# Redesigning a minibinder against a PemK/MazF toxin

The target is a type II toxin-antitoxin system PemK/MazF family toxin from the Rhizobium/Agrobacterium group.

Target sequence: MGKAVKFRRGDMGTAAFQGDLGKPRPAVILHADEFIDYHTTLLMCPLTTFLADSPIFRPTIHPSADNGLSVTSQIMVDKMTHLKKTALRQVIGHLNDDEMQLLEAAVITMIGLRRSVLPVTRIQ

Starting binder: GEELSEEQKEKLKKQEKKNKSAVKKNADALLEAVGAQMQRELEDFKAQGGKTEEEIAQLDAQLQAELEQFRAFLKRFVRKQKKAIKKYFKKLQ

A model of the two together, with the target as the first chain:
């Protein structure tokens, strides 16, 4: 735990969130890789083990050796926030491509970007 | 120990079912939300005025194709997650 940690988009870390979360939780980095080194804070989504029935924007992820979770958890896209890099304690895993695709679909849907005119997403 | 009581086995079965249900329910809710946004996009397109029936049908077909691709992804994801959940709970028993 004393090592410097190199972060990537899709990494599962542990962090303490102020307010309604209160205690250290897993959190997944959503920040674009290209900007991680240039920013002192990272965009991320906390996770919860309380499996709510109805939330549209809470992808449910089962534990794997790769993602580092110990129990089935929900990614709280609706509580996306930012934290200083120094508040991230360790990287415990990484989302696989399918898990990341689900997360990205939920994010794009919540923020209304399902269809974008940006050059990266409109290639025809 | 190595052997679980009948009560402990039943609690694990309930939790397995709950976890599988949560994966399915959240996928279904997301699919519904995406579909609703696509329907709103189509209605907004119609409301602009000056759109031909062919243009409206073309957008509708594009949105339906995208929705079906997403539905197929969600179906595969849910299936894989349920399989992983089953395997996990089998190890605990």
């Amino acid at each position: 735990m004393g090592k410097a940690v190199k972060f990537r988009r899709g990494d599962m870390g542990t962090a303490a969130f102020q307010g309604d979360l209160g205690k250290p939780r897993p959190a997944v980095i959503l920040h674009a890789d290209e900007f991680i080194d240039y920013h002192t804070t990272l965009l991320m989504c906390p996770l919860t083990t309380f499996l709510a029935d109805s939330p549209i924007f809470r992808p449910t992820i089962h534990p794997s050796a790769d993602n580092g979770l110990s129990v089935t958890s929900q990614i709280m896209v609706d509580k996306m926030t930012h934290l200083k890099k120094t508040a991230l304690r360790q990287v415990i895993g990484h989302l696989n491509d399918d898990e990341m695709q689900l997360l990205e679909a939920a994010v794009i849907t919540m923020i209304g970007l399902r269809r974008s005119v940006l050059p990266v997403t409109r290639i025809q | 120990g190595e052997e679980l009581s009948e009560e402990q086995k039943e609690k694990l079965k309930k939790q397995e079912k709950k976890n599988k249900s949560a994966v399915k329910k959240n996928a279904d809710a997301l699919l519904e939300a995406v579909g609703a946004q696509m329907q709103r996009e189509l209605e907004d397109f119609k409301a602009q005025g000056g759109k031909t029936e062919e243009e409206i049908a073309q957008l509708d077909a594009q949105l339906q194709a995208e929705l079906e691709q997403f539905r197929a992804f969600l179906k595969r994801f849910v299936r894989k997650q349920k399989k992983a959940i089953k395997k996990y709970f089998k190890k605990l028993q």

All structures and binding outcomes here are computed, not measured.

## 1. V34R + Q81N

Binder Val34 rests on target Thr109, and binder Gln81 hydrogen-bonds to the backbone of target His62. What happens when they become arginine and asparagine?

The variant is expected to be a much weaker binder than the start, and no reliable pose emerges. Arginine may crowd Thr109, while the shorter asparagine may not reach His62.

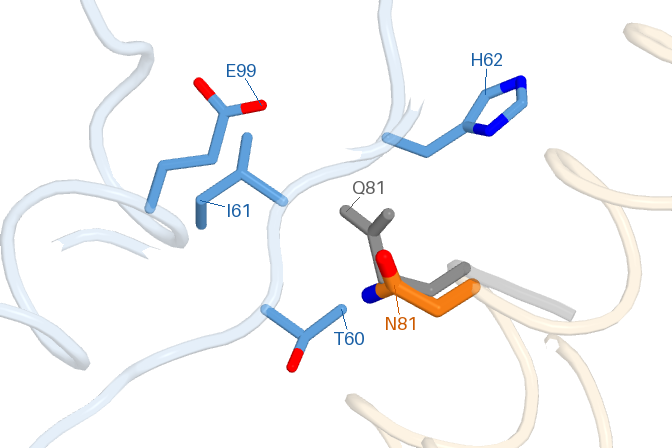
Q81N overlaid on the earlier pose near target His62 and Glu99, with the old side chain gray, the new one orange and target residues blue. The close-ups each come from a single predicted structure, whose polar contacts are dashed; the text goes by what most predictions agree on, which may be fewer bonds.

## 2. F77N + A84L

Binder Phe77 lies against target Asp98, Glu99 and Leu102, while binder Ala84 grazes target His62. How do asparagine and leucine compare?

They are predicted to diminish binding sharply. The placement becomes uncertain, plausibly because a small amide cannot cover Leu102 as the ring does.

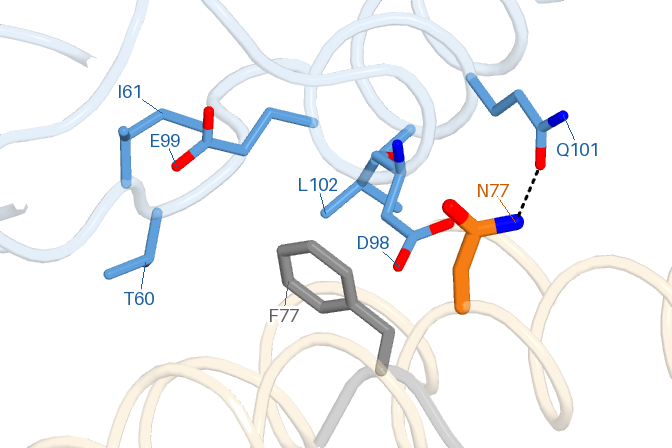
F77N beside target Asp98, Glu99 and Leu102.

## 3. K80V + Q81Y

Binder Lys80 forms a salt bridge with target Asp98, next to Gln81's bond to the target backbone. What do valine and tyrosine do here?

The pair is computed to be very unfavorable, leaving no trustworthy pose. Valine cannot pair with an acid and tyrosine may not fit, so both polar links are probably lost.

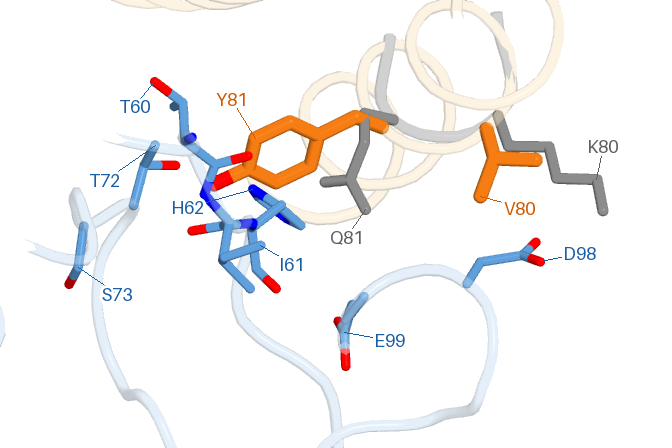
K80V + Q81Y overlaid on the earlier pose near target His62 and Asp98.

## 4. A29I + I85S

The binder's Ala29 and Ile85 touch target Ile56 and His62, respectively. What follows from enlarging the first and shrinking the second?

The swaps are predicted to be harmful, and the new contacts are uncertain. Serine may give up useful nonpolar surface, but neither swap can be singled out.

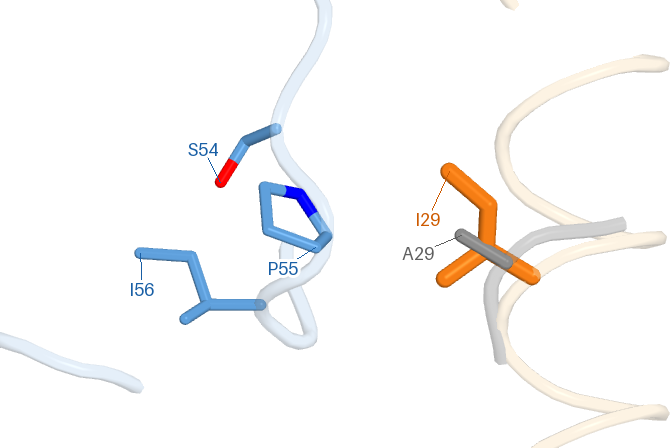
A29I beside target Ser54, Pro55 and Ile56.

## 5. F73S + F77W

Binder Phe73 and Phe77 both cover target Asp98 and Leu102. How does the design fare with one ring removed and the other enlarged?

A far weaker binder is expected, with no well-defined pose. Serine likely leaves a gap that the differently shaped tryptophan cannot fill.

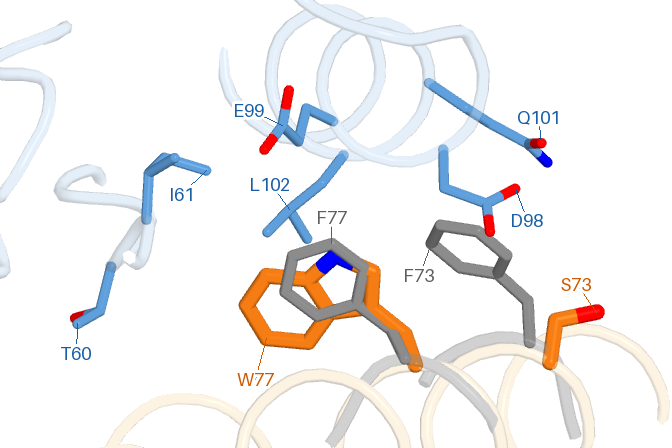
F73S + F77W overlaid on the earlier pose near target Asp98, Gln101 and Leu102.

## 6. N26G + I85V

Binder Asn26 hydrogen-bonds to target Thr60, and binder Ile85 leans on target His62. What does trimming both do?

It is predicted to be very harmful, and the binder cannot be placed reliably. Glycine has no side chain to bond with and may also loosen the helix.

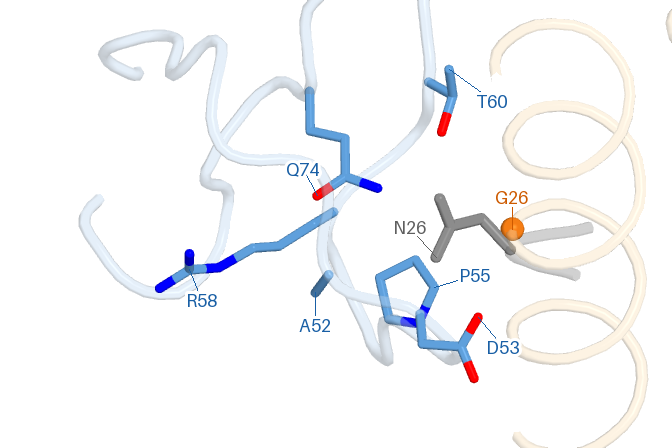
N26G near target Pro55, Arg58 and Thr60.

## 7. F77I + A84T

Binder Phe77 covers target Leu102, while binder Ala84 skims target His62. What is the effect of two beta-branched replacements?

The change is computed to be strongly unfavorable, and the pose is unresolved. Every variant replacing Phe77 fares badly, suggesting that its shape matters, although each carries a second swap.

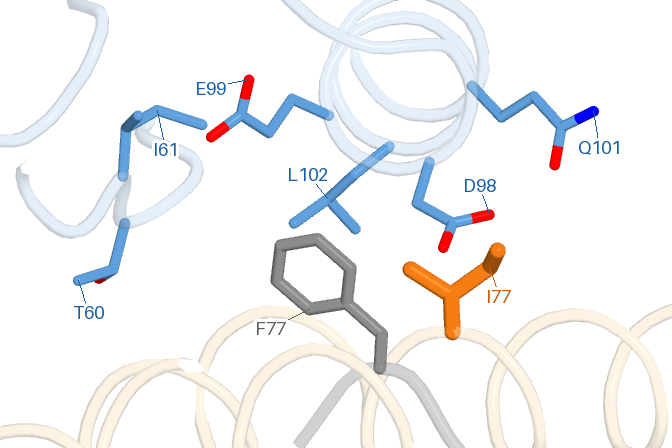
F77I near target Asp98, Glu99 and Leu102.

## 8. Q37E + Y88H

Binder Gln37 touches target Thr109 and bonds to its backbone, and binder Tyr88 rests on target His62. How do glutamate and histidine compare?

They are predicted to boost binding greatly, and this variant replaces the start as the current lead. Glu37 forms salt bridges with target Arg114 and Arg115, while His88 keeps the His62 contact. Charge pairing is the likelier explanation, though the swaps are not tested separately.

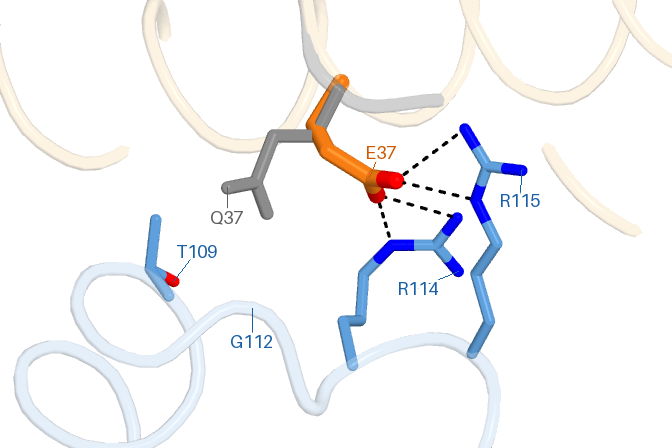
Q37E with target Thr109, Arg114 and Arg115.

## 9. A22Y + E37Q

Binder Ala22 touches target Leu51, and binder Glu37 pairs with target Arg114 and Arg115. What if tyrosine enters and glutamine returns?

The result is expected to be a much weaker binder than the current lead. Tyr22 spreads over target Leu51, Ala52, Asp53 and Thr60, Gln37 returns to target Thr109, and binder Asn26 gains contact with target Pro55. The added packing apparently cannot replace the salt bridges, or tyrosine is itself a burden.

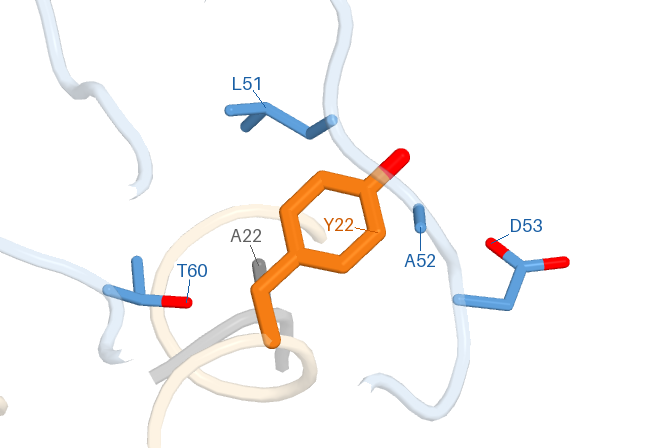
A22Y with target Leu51, Ala52, Asp53 and Thr60.

## 10. M38Y + E66Q

In the current lead, Met38 lies against target Arg114, which Glu66 only brushes. What comes of a ring and a neutral amide?

Predicted binding diminishes steeply, and no dependable pose remains. Rigid tyrosine may fit less well than flexible methionine, and glutamine removes negative charge near a positive patch.

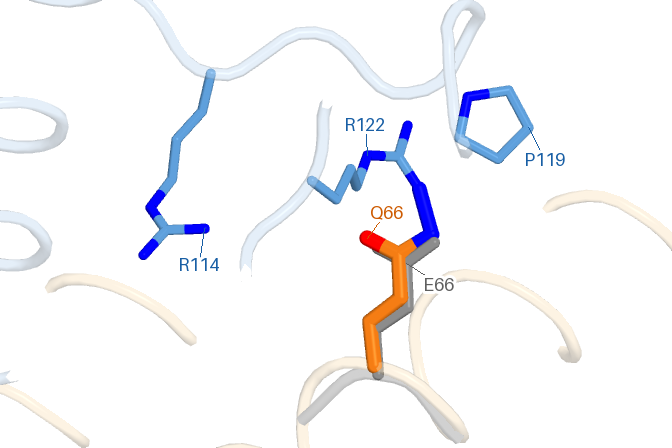
E66Q near target Arg114, Pro119 and Arg122.

## 11. A22M + E66V

Binder Ala22 sits on target Leu51, and binder Glu66 lies at the edge of target Arg114. How do methionine and valine fare?

They are computed to be highly unfavorable. Met22 touches target Leu51 and Asp53, Val66 scarcely reaches target Leu118 and Val120, and binder Lys25 loses its salt bridge to Asp53. Weakened charge attraction may outweigh the new packing.

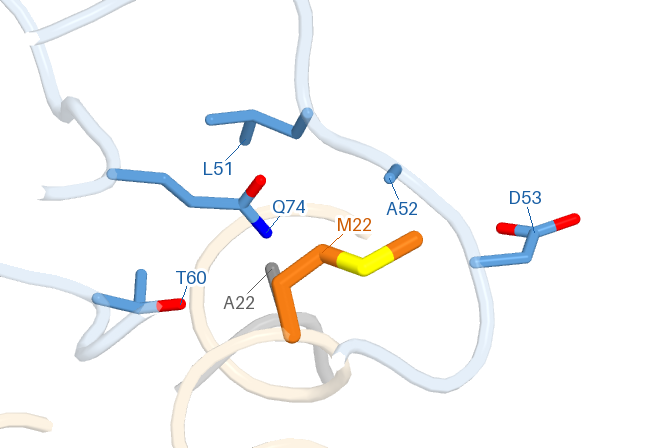
A22M beside target Leu51 and Asp53.

## 12. Q81S + A84S

Binder Gln81 bonds to the backbone of target His62, a residue that binder Ala84 hardly contacts. What happens with serine at both positions?

This variant is expected to be a weaker binder. Ser81 makes no lasting contact, while the backbone of Ser84 bonds to His62. That seems a poor trade, consistent with the other losses when Gln81 is replaced.

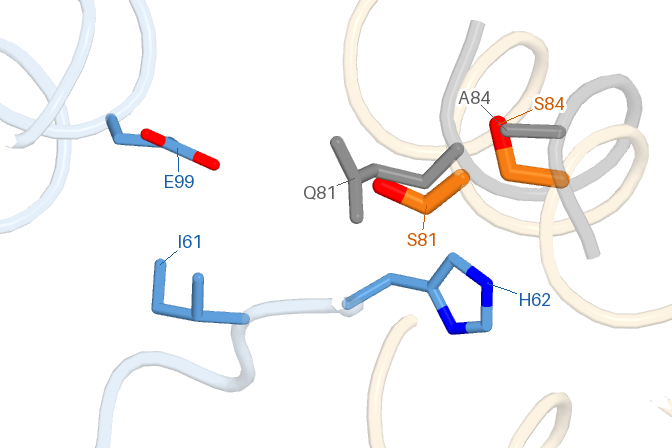
Q81S + A84S near target Ile61, His62 and Glu99.

## 13. N26S + A29L

In the current lead, Asn26 bonds to the backbone of target Pro55, Arg58 and Thr60, and Ala29 touches target Ile56. What do serine and leucine bring?

The pair is predicted to be helpful and joins Glu37 and His88 in the current lead. Ser26 touches Pro55 and bonds to both the backbone and side chain of Thr60, while Leu29 covers target Ser54, Pro55 and Ile56. Binder Lys25 trades its salt bridge with target Asp53 for a backbone hydrogen bond. A closer fit to this loop probably explains the gain.

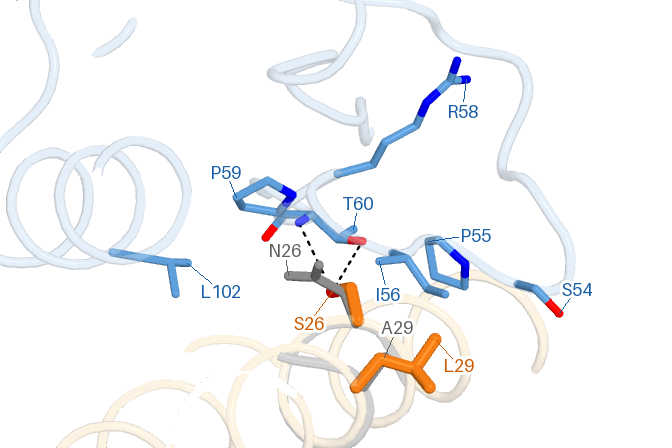
N26S + A29L with target Ser54, Pro55, Ile56 and Thr60.

## 14. K25Y + S26I

The binder's Lys25 and Ser26 hydrogen-bond to target Asp53 and Thr60, respectively. How does the loop receive tyrosine and isoleucine?

The swaps are predicted to be very harmful, and no convincing pose results. Isoleucine cannot supply serine's hydroxyl, and the added bulk may push the loop away.

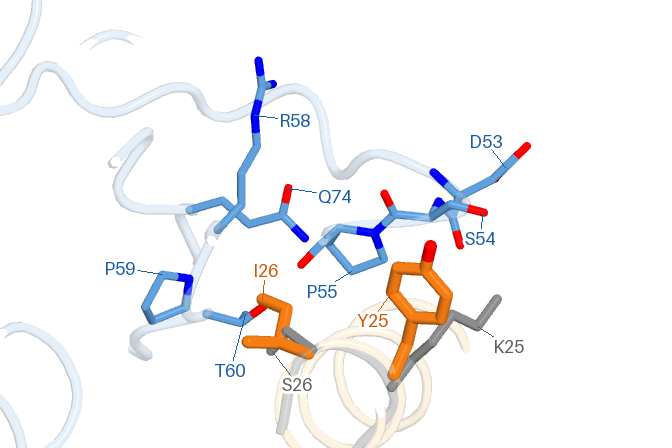
K25Y + S26I overlaid on the earlier pose near target Asp53, Pro55 and Thr60.

## 15. A33T + D44Y

Binder Ala33 rests on target Phe57, and binder Asp44 pairs with target Arg115. What do threonine and tyrosine change?

Together they are computed to be strongly unfavorable. Thr33 still meets Phe57, but Tyr44 only grazes Arg115. Binder Lys18 and Lys25 shed some loop contacts, although Lys25 regains its salt bridge to target Asp53. Losing the acid is a likely cause, and threonine may also disturb the loop.

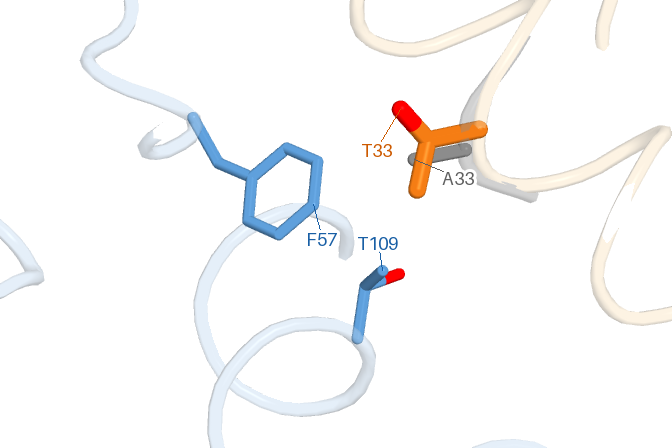
A33T near target Phe57 and Thr109.

## 16. E41Y + A84Y

Binder Glu41 forms salt bridges with target Arg114 and Arg122, while binder Ala84 just reaches target His62. What if both become tyrosine?

A much weaker binder is expected. Tyr41 lies on target Arg115 and Leu118, Tyr84 adds little contact, and binder Glu37 loses its bridge to Arg115. Aromatic packing appears to be no substitute for charge here.

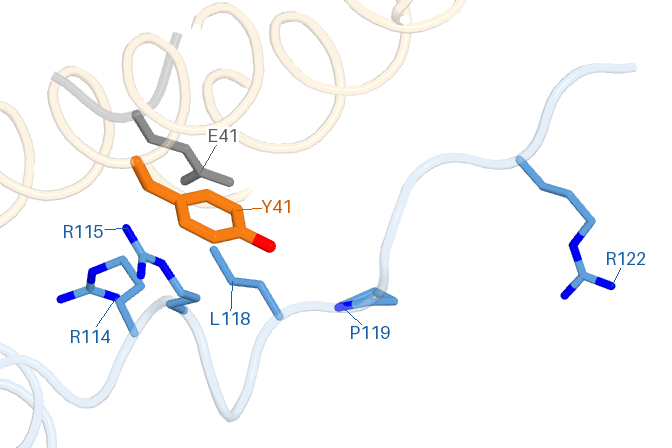
E41Y among target Arg114, Arg115, Leu118 and Arg122.

## What the predictions favor

The best design is variant 13, carrying N26S + A29L + Q37E + Y88H. It is expected to be a far stronger binder than the start, with a confidently modelled interface.

Final binder: GEELSEEQKEKLKKQEKKNKSAVKKSADLLLEAVGAEMQRELEDFKAQGGKTEEEIAQLDAQLQAELEQFRAFLKRFVRKQKKAIKKHFKKLQ

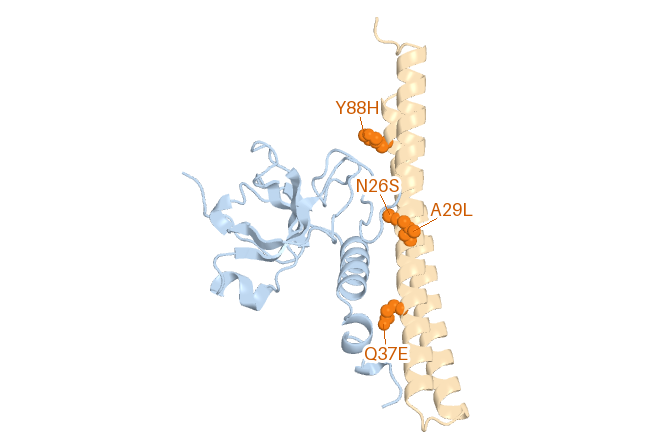
The final complex, with the target pale blue, the binder pale orange and side chains that differ from the start as orange spheres.

Because the swaps come in pairs, preferences at single positions are inferences. The predictions favor acids at binder positions 37, 41, 44 and 66, facing the target's Arg114, Arg115 and Arg122. Along the target loop from Leu51 to Thr60, they favor alanines at binder positions 22 and 33, a small hydrogen-bonding serine at 26 and leucine at 29.

On the binder's second helix, they favor keeping Phe73 and Phe77 over target Leu102, Lys80 beside target Asp98, and Gln81 within reach of the target's His62 backbone. They argue against neutralizing the acids, reshaping the phenylalanine pair, or exchanging salt bridges and hydrogen bonds for bulk.